Scientist: One phenylalanine on this target, glutathione S-transferase omega from gobies (Gobiidae), lies against side chains from both the first and second helices of our minibinder.

The target sequence is: MVTEKCFAKGSAAPGPVPKGHIRLYSMRFCPFAQRTRLVLIAKGIKHDTVNIHLKEKPDWFLELNPLGLVPTLETEAGEVVYESTITCDYLDEVYPQNKLLPQTPLEKAKQKMMLEHFSKVTPYFYKITMAKTNGRISLDLLLN

The starting binder is: MSYEEILRRFEERLKTLDEDQAQKLVIAFQVAAIAMYMGISISFAFRVLPEDFELPEGTEEIFN

Predicted starting complex, target first:
Amino acid sequence: MVTEKCFAKGSAAPGPVPKGHIRLYSMRFCPFAQRTRLVLIAKGIKHDTVNIHLKEKPDWFLELNPLGLVPTLETEAGEVVYESTITCDYLDEVYPQNKLLPQTPLEKAKQKMMLEHFSKVTPYFYKITMAKTNGRISLDLLLN
Amino acid sequence: MSYEEILRRFEERLKTLDEDQAQKLVIAFQVAAIAMYMGISISFAFRVLPEDFELPEGTEEIFN
Repeated sequence: MVTEKCFAKGSAAPGPVPKGHIRLYSMRFCPFAQRTRLVLIAKGIKHDTVNIHLKEKPDWFLELNPLGLVPTLETEAGEVVYESTITCDYLDEVYPQNKLLPQTPLEKAKQKMMLEHFSKVTPYFYKITMAKTNGRISLDLLLN
Repeated sequence: MSYEEILRRFEERLKTLDEDQAQKLVIAFQVAAIAMYMGISISFAFRVLPEDFELPEGTEEIFN
């Protein structure tokens, strides 16, 4: 079940992960959390979503993931997996139906090389966010 | 198409956008990157973004 409610400092922890589900701790417009959400949907995995207020993180979330980052997966048994690419790989391995990644080590490595090349866009996200917050750097200056 | 051409198109498109749209383009690109990594179609990946996410015009064309 997807919730629009955003859990912030002082909120009560959500109840246990529903039976037969995996839980995604997320934020709606976080690019990294959307990666994990994409895989959950593409593989048809039953999941529950808990949105975290990233500027006022609840203490119970920091106890779950000391890094306080989204995406974070929580299994029905209470095990925790985080880092966006790691969560995507984990989901493909643990839920073998609709296998997404190639099976051979070489082809899997080639997919990782491609993803690494595209990781070059990550700094643009932070540069644009900083420019919007501070108003100090125009987008033209960042790109030129 | 090569990753270099995709990145060139991304950078060229980014220059045409204001800051809000540029941020949306970067978000969409990050999701598309994982879609290509996992063998998920770009069209599907963009369709499942949150309903109120306003994808900048021309974003999908970067990958065509």

How do they fit together?

Colleague: That residue is the target's F118. The binder's second helix runs past it and across a largely helical surface, flanked by the first and third. Every structure here, and every gain, loss or tie, is a computational estimate rather than a measurement. Each step makes one swap in the template, the best binder so far.

Scientist: Would A to K at position 35 count as affinity maturation?

Colleague: No, it sharply erodes predicted affinity. This second-helix alanine only grazes the target's L38. Lysine finds no stable partner, the binder shifts, and its I6 and L7 leave the target's F118. A long, charged side chain may not fit here. We keep alanine.

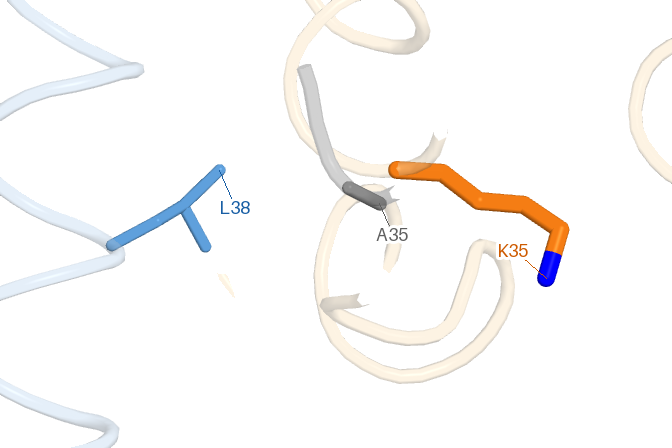
A to K at position 35 near the target's L38, with the old side chain gray, the new one orange and target residues blue. Throughout, dashed lines are the polar contacts of just the one model drawn; a bond that most other predictions lack is treated as absent in the text.

Scientist: After V to T at position 26, how well does it bind?

Colleague: Probably about as well as before, by the predictions. Threonine has nearly valine's shape and rests against the target's F125 in the same way, so this second-helix site seems to tolerate a hydroxyl. The template stays.

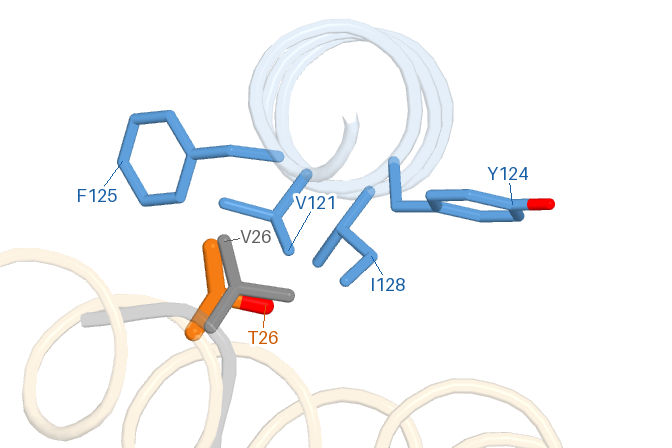
V to T at position 26, with the target's V121, Y124, F125 and I128.

Scientist: Is E to H at position 11 an upgrade or a downgrade?

Colleague: Neither; a predicted sideways move. From the first helix, glutamate hydrogen-bonds to the target's Y124. Histidine keeps that bond and also leans on the ring, so the negative charge looks dispensable. Glutamate remains.

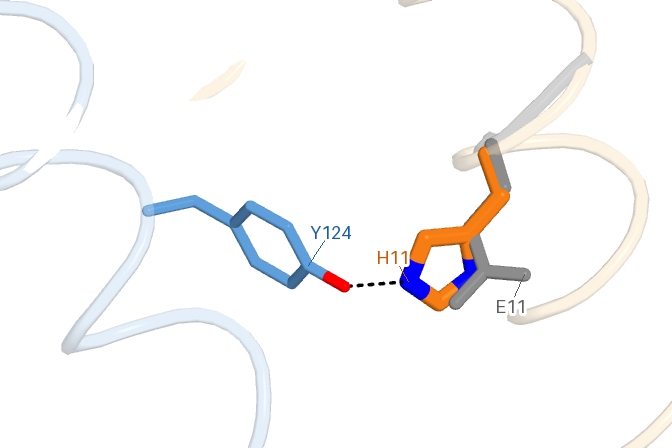
E to H at position 11, beside the target's Y124.

Scientist: Does F to W at position 10 mature affinity?

Colleague: No, computed affinity stays flat. The larger ring trades the target's V121 and Y124 for F125, and its first-helix neighbours change partners too. One hydrophobic arrangement apparently replaces an equivalent one, and we leave the swap behind.

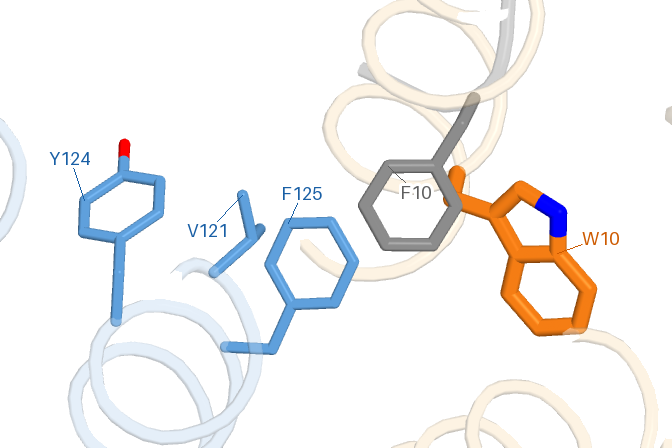
F to W at position 10, with the target's V121, Y124 and F125.

Scientist: How well does it bind after Y to D at position 3?

Colleague: Probably better than before, the predictions say, so this becomes the template. Tyrosine, at the start of the first helix, lies on the target's H117 and F118; aspartate touches only F118. The binder's L7 now reaches the target's H117 and V121, while the binder's F10 moves to F125. Removing the bulky ring may let the helix settle differently, though the contacts alone don't explain the gain.

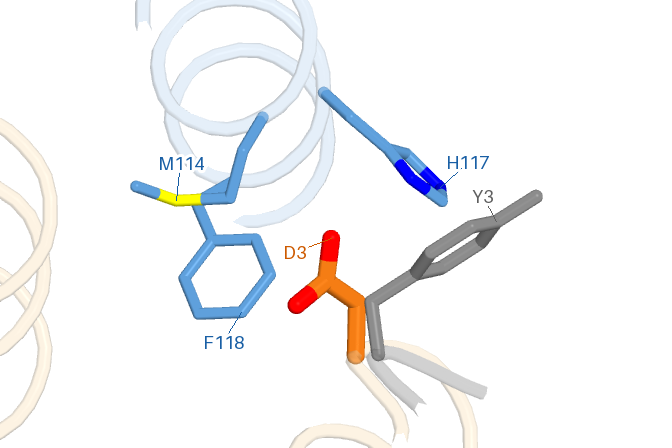
Y to D at position 3, with the target's M114, H117 and F118.

Scientist: And D to P at position 3, upgrade or downgrade?

Colleague: Neither, in the modelling. Proline, often tolerated in a helix's first turn, touches the target's H117 as well as F118, and the binder's F10 returns to its earlier partners. Since proline matches aspartate, losing tyrosine probably matters more than gaining a charge. Aspartate stays.

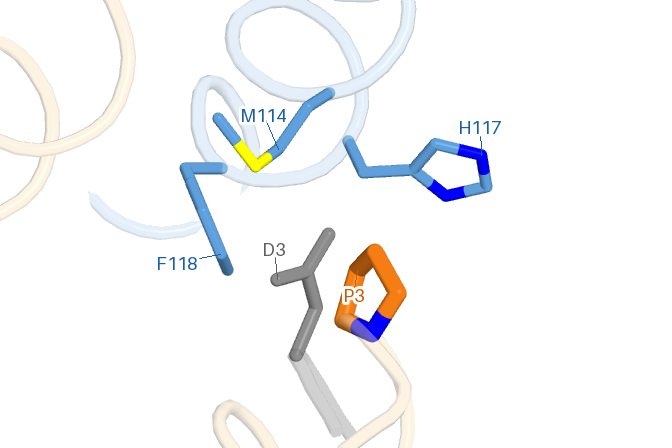
D to P at position 3, with the target's M114, H117 and F118.

Scientist: Would L to N at position 7 be an affinity-maturing change?

Colleague: No, predicted affinity holds level. This first-helix leucine spans the target's H117, F118 and V121, whereas polar asparagine keeps only F118. New packing elsewhere, including the binder's L14 against the target's I128, may compensate. We retain leucine.

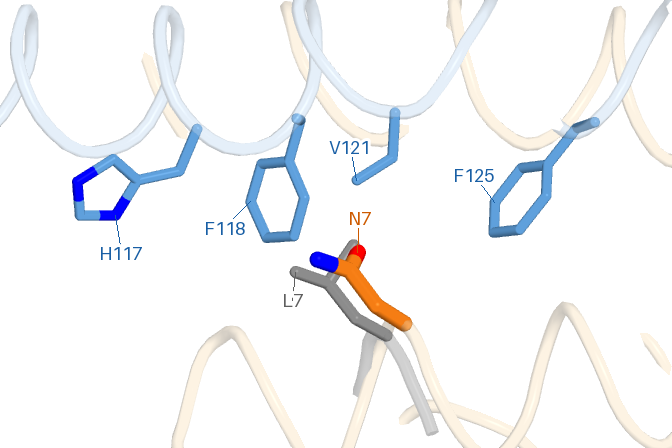
L to N at position 7, with the target's H117, F118, V121 and F125.

Scientist: With L to Y at position 14, how does it bind?

Colleague: It is expected to bind about as well. Leucine, late in the first helix, touches the target's F125. Tyrosine adds packing on I128 and hydrogen bonds to T129 and the F125 backbone, but the backbone bond to K132 goes, as do contacts from the binder's A22. The exchange seems even, and the template is unchanged.

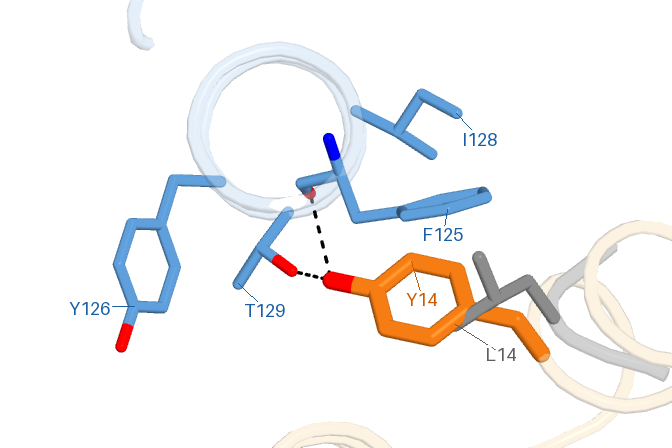
L to Y at position 14, with the target's F125, Y126, I128 and T129.

Scientist: Is A to Q at position 33 a move up or down?

Colleague: A predicted upgrade, and our new template. Alanine, in the second helix, merely rests on the target's F118. Glutamine keeps that contact and hydrogen-bonds to the target's R35, S119 and T122. Its amide can both donate and accept, which plausibly suits these polar groups beyond alanine's reach.

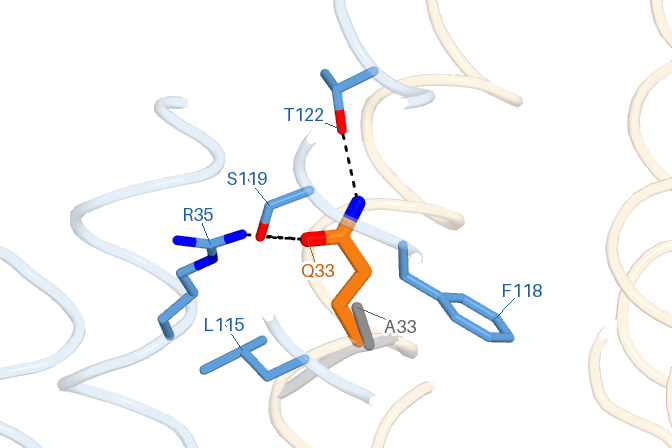
A to Q at position 33, with the target's R35, L115, F118, S119 and T122.

Scientist: Does affinity mature with Y to F at position 37?

Colleague: No, computed affinity falls steeply, so tyrosine stays. Near the end of the second helix, it lies against the target's L101, Q111, K112 and L115 and hydrogen-bonds to D89. Phenylalanine preserves that packing but loses D89. Only the hydroxyl is removed, which points to its bond with the carboxylate as an anchor.

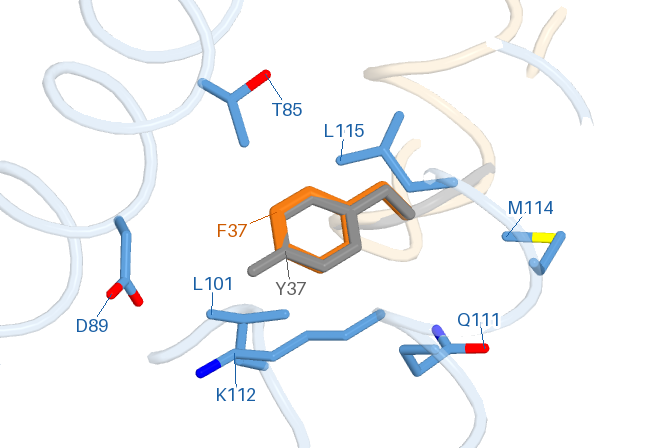
Y to F at position 37, with the target's D89, L101, Q111, K112 and L115.

Scientist: How is binding after Y to I at position 37?

Colleague: Probably far weaker, going by the predictions. Isoleucine also lacks the bond to the target's D89, and it gives up L101, K112 and the backbone bond to Q111, touching just Q111 and L115. Hydrophobicity alone seems insufficient, so we keep tyrosine.

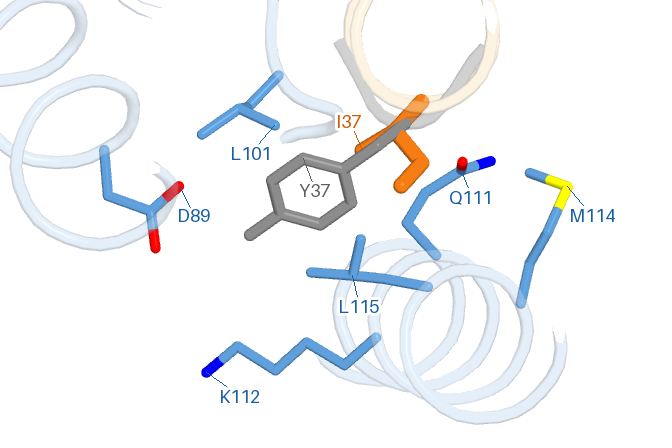
Y to I at position 37, with the target's D89, L101, Q111, K112 and L115.

Scientist: Upgrade or downgrade for I to V at position 34?

Colleague: Neither; the modelled move is sideways. This second-helix isoleucine touches the target's R35, C88 and L115, while the shorter valine reaches only R35. The extra reach apparently adds little, though isoleucine remains in the template.

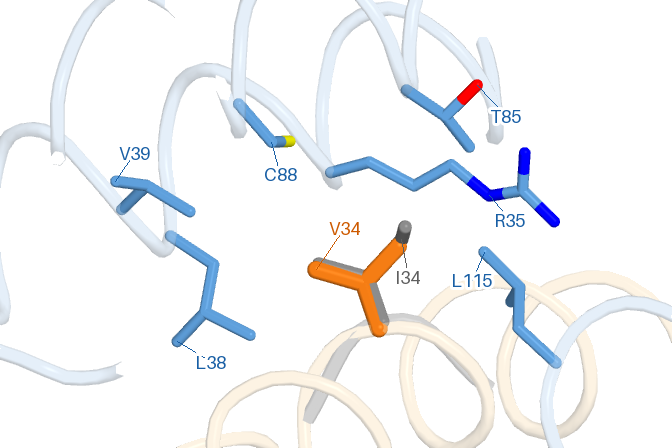
I to V at position 34, with the target's R35, C88 and L115.

Scientist: Would you call Q to M at position 30 affinity-maturing?

Colleague: Yes, it matures predicted affinity, and we carry it forward. Glutamine, midway along the second helix, touches the target's P31 and T122 and hydrogen-bonds to Y126. Methionine loses that bond, keeps the backbone bond to the target's R35, and adds packing against F32, R35 and F125. A flexible, nonpolar chain likely suits this ring-lined pocket better than an amide.

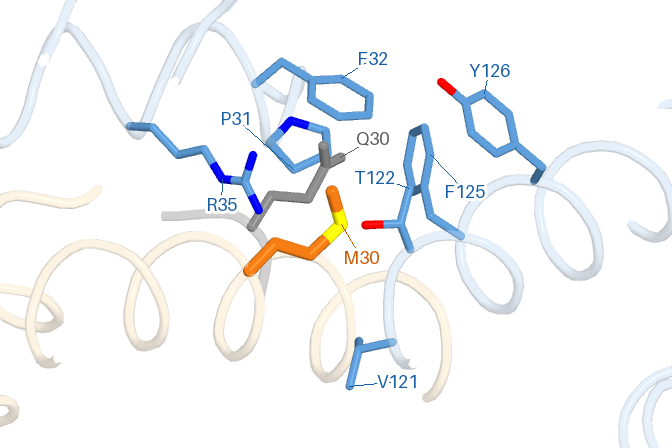
Q to M at position 30, with the target's P31, F32, R35, T122, F125 and Y126.

Scientist: After E to Y at position 19, how well does it bind?

Colleague: About as well as before, in the predictions. At the start of the second helix, glutamate touches the target's K132 and L139. Tyrosine also covers A131, I137 and S138, hydrogen-bonding to the backbone of the latter two. The contacts don't explain why that brings no gain. Glutamate stays.

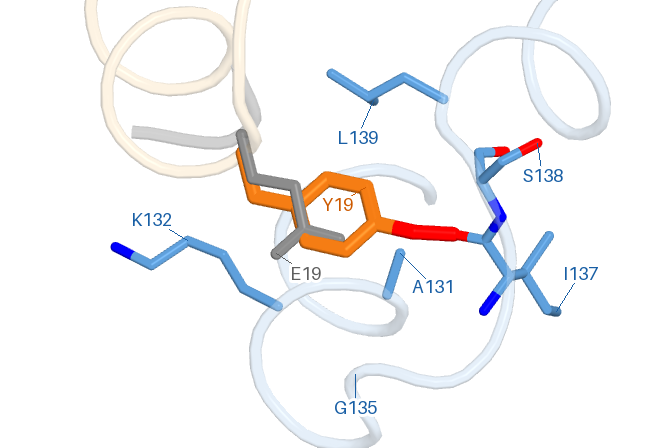
E to Y at position 19, with the target's A131, K132, I137, S138 and L139.

Scientist: Is D to Q at position 52 an upgrade or a downgrade?

Colleague: Neither, as computed. This loop aspartate forms a salt bridge with the target's R28 and touches its F29. Glutamine offers just a hydrogen bond to R28, so a neutral partner seems adequate. The template stands.

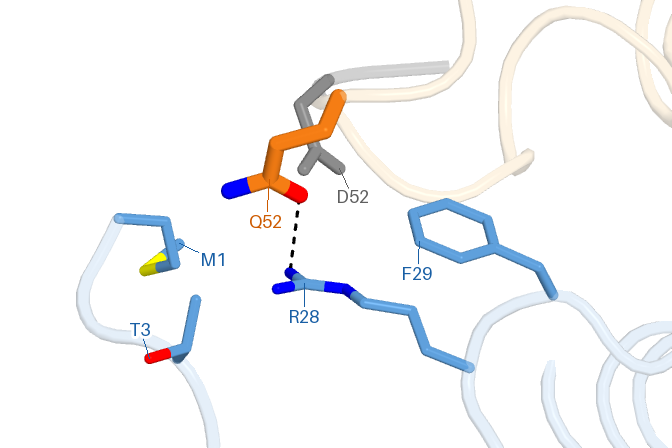
D to Q at position 52, with the target's R28 and F29.

Scientist: Does A to W at position 35 mature affinity?

Colleague: No, it badly erodes predicted affinity, and alanine stays. Where alanine brushes the target's L38, tryptophan makes no lasting contact. The binder's M30 also loses its packing on the target's R35, and the binder's Q33 its bond to S119. Lysine and tryptophan differ in chemistry but are both large, suggesting a lack of room.

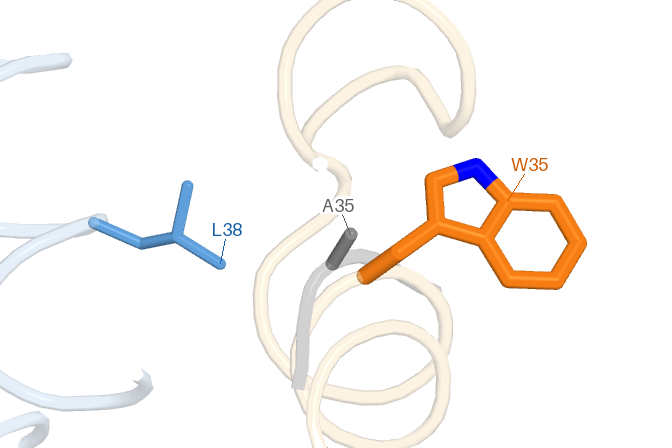
A to W at position 35, near the target's L38.

Scientist: How does it bind with Q to Y at position 23?

Colleague: Probably much as before, the modelling suggests. This second-helix glutamine hydrogen-bonds to the target's T129 and K132. Tyrosine drops those bonds, still touches I128 and K132, and adds F125. Packing may offset the lost polar contacts, and we keep glutamine.

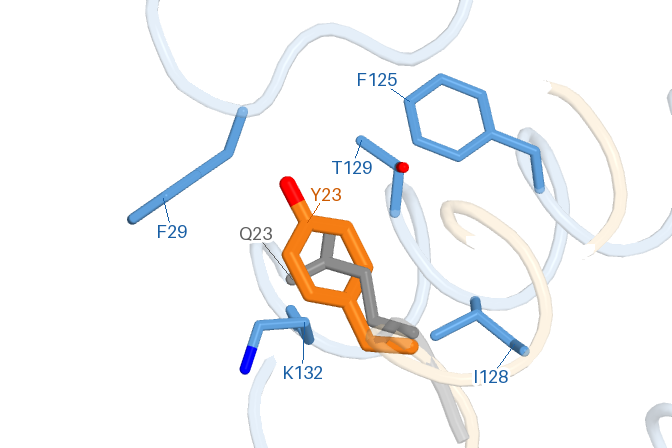
Q to Y at position 23, with the target's F125, I128, T129 and K132.

Scientist: Is F to M at position 53 better or worse for binding?

Colleague: Neither; a predicted tie. Either side chain rests on the target's F29 from the binder's closing loop, so an aromatic ring seems optional. The template keeps phenylalanine.

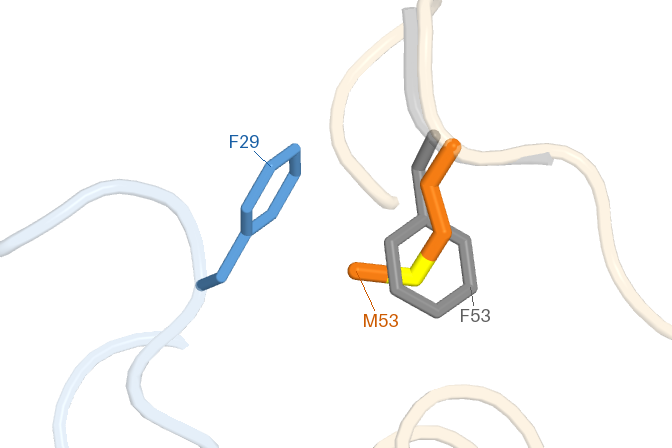
F to M at position 53, beside the target's F29.

Scientist: Which design comes out best overall?

Colleague: The one combining Y to D at position 3, A to Q at position 33 and Q to M at position 30. It is predicted to bind far better than the start, with a confidently modelled interface.

Its sequence is: MSDEEILRRFEERLKTLDEDQAQKLVIAFMVAQIAMYMGISISFAFRVLPEDFELPEGTEEIFN

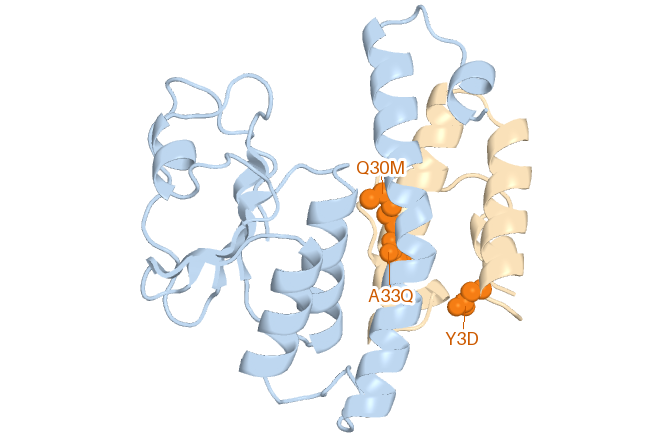
The whole final complex, with the target pale blue, the binder pale orange and side chains that differ from the start as orange spheres.

Scientist: So what does this target want from a binder?

Colleague: The predictions favor a second helix that matches each patch it crosses. That means tyrosine at binder position 37, bonding to the target's D89; glutamine at 33 for the polar groups around the target's R35 and S119; and nonpolar methionine at 30 against the target's P31, F32 and F125. Position 3 does better with compact aspartate or proline than with tyrosine. Elsewhere, the swaps tried are tolerated without gain, even when they add contacts. Above all, the predictions favor keeping position 35 small and avoiding side chains at 37 that give up the bond to the target's D89.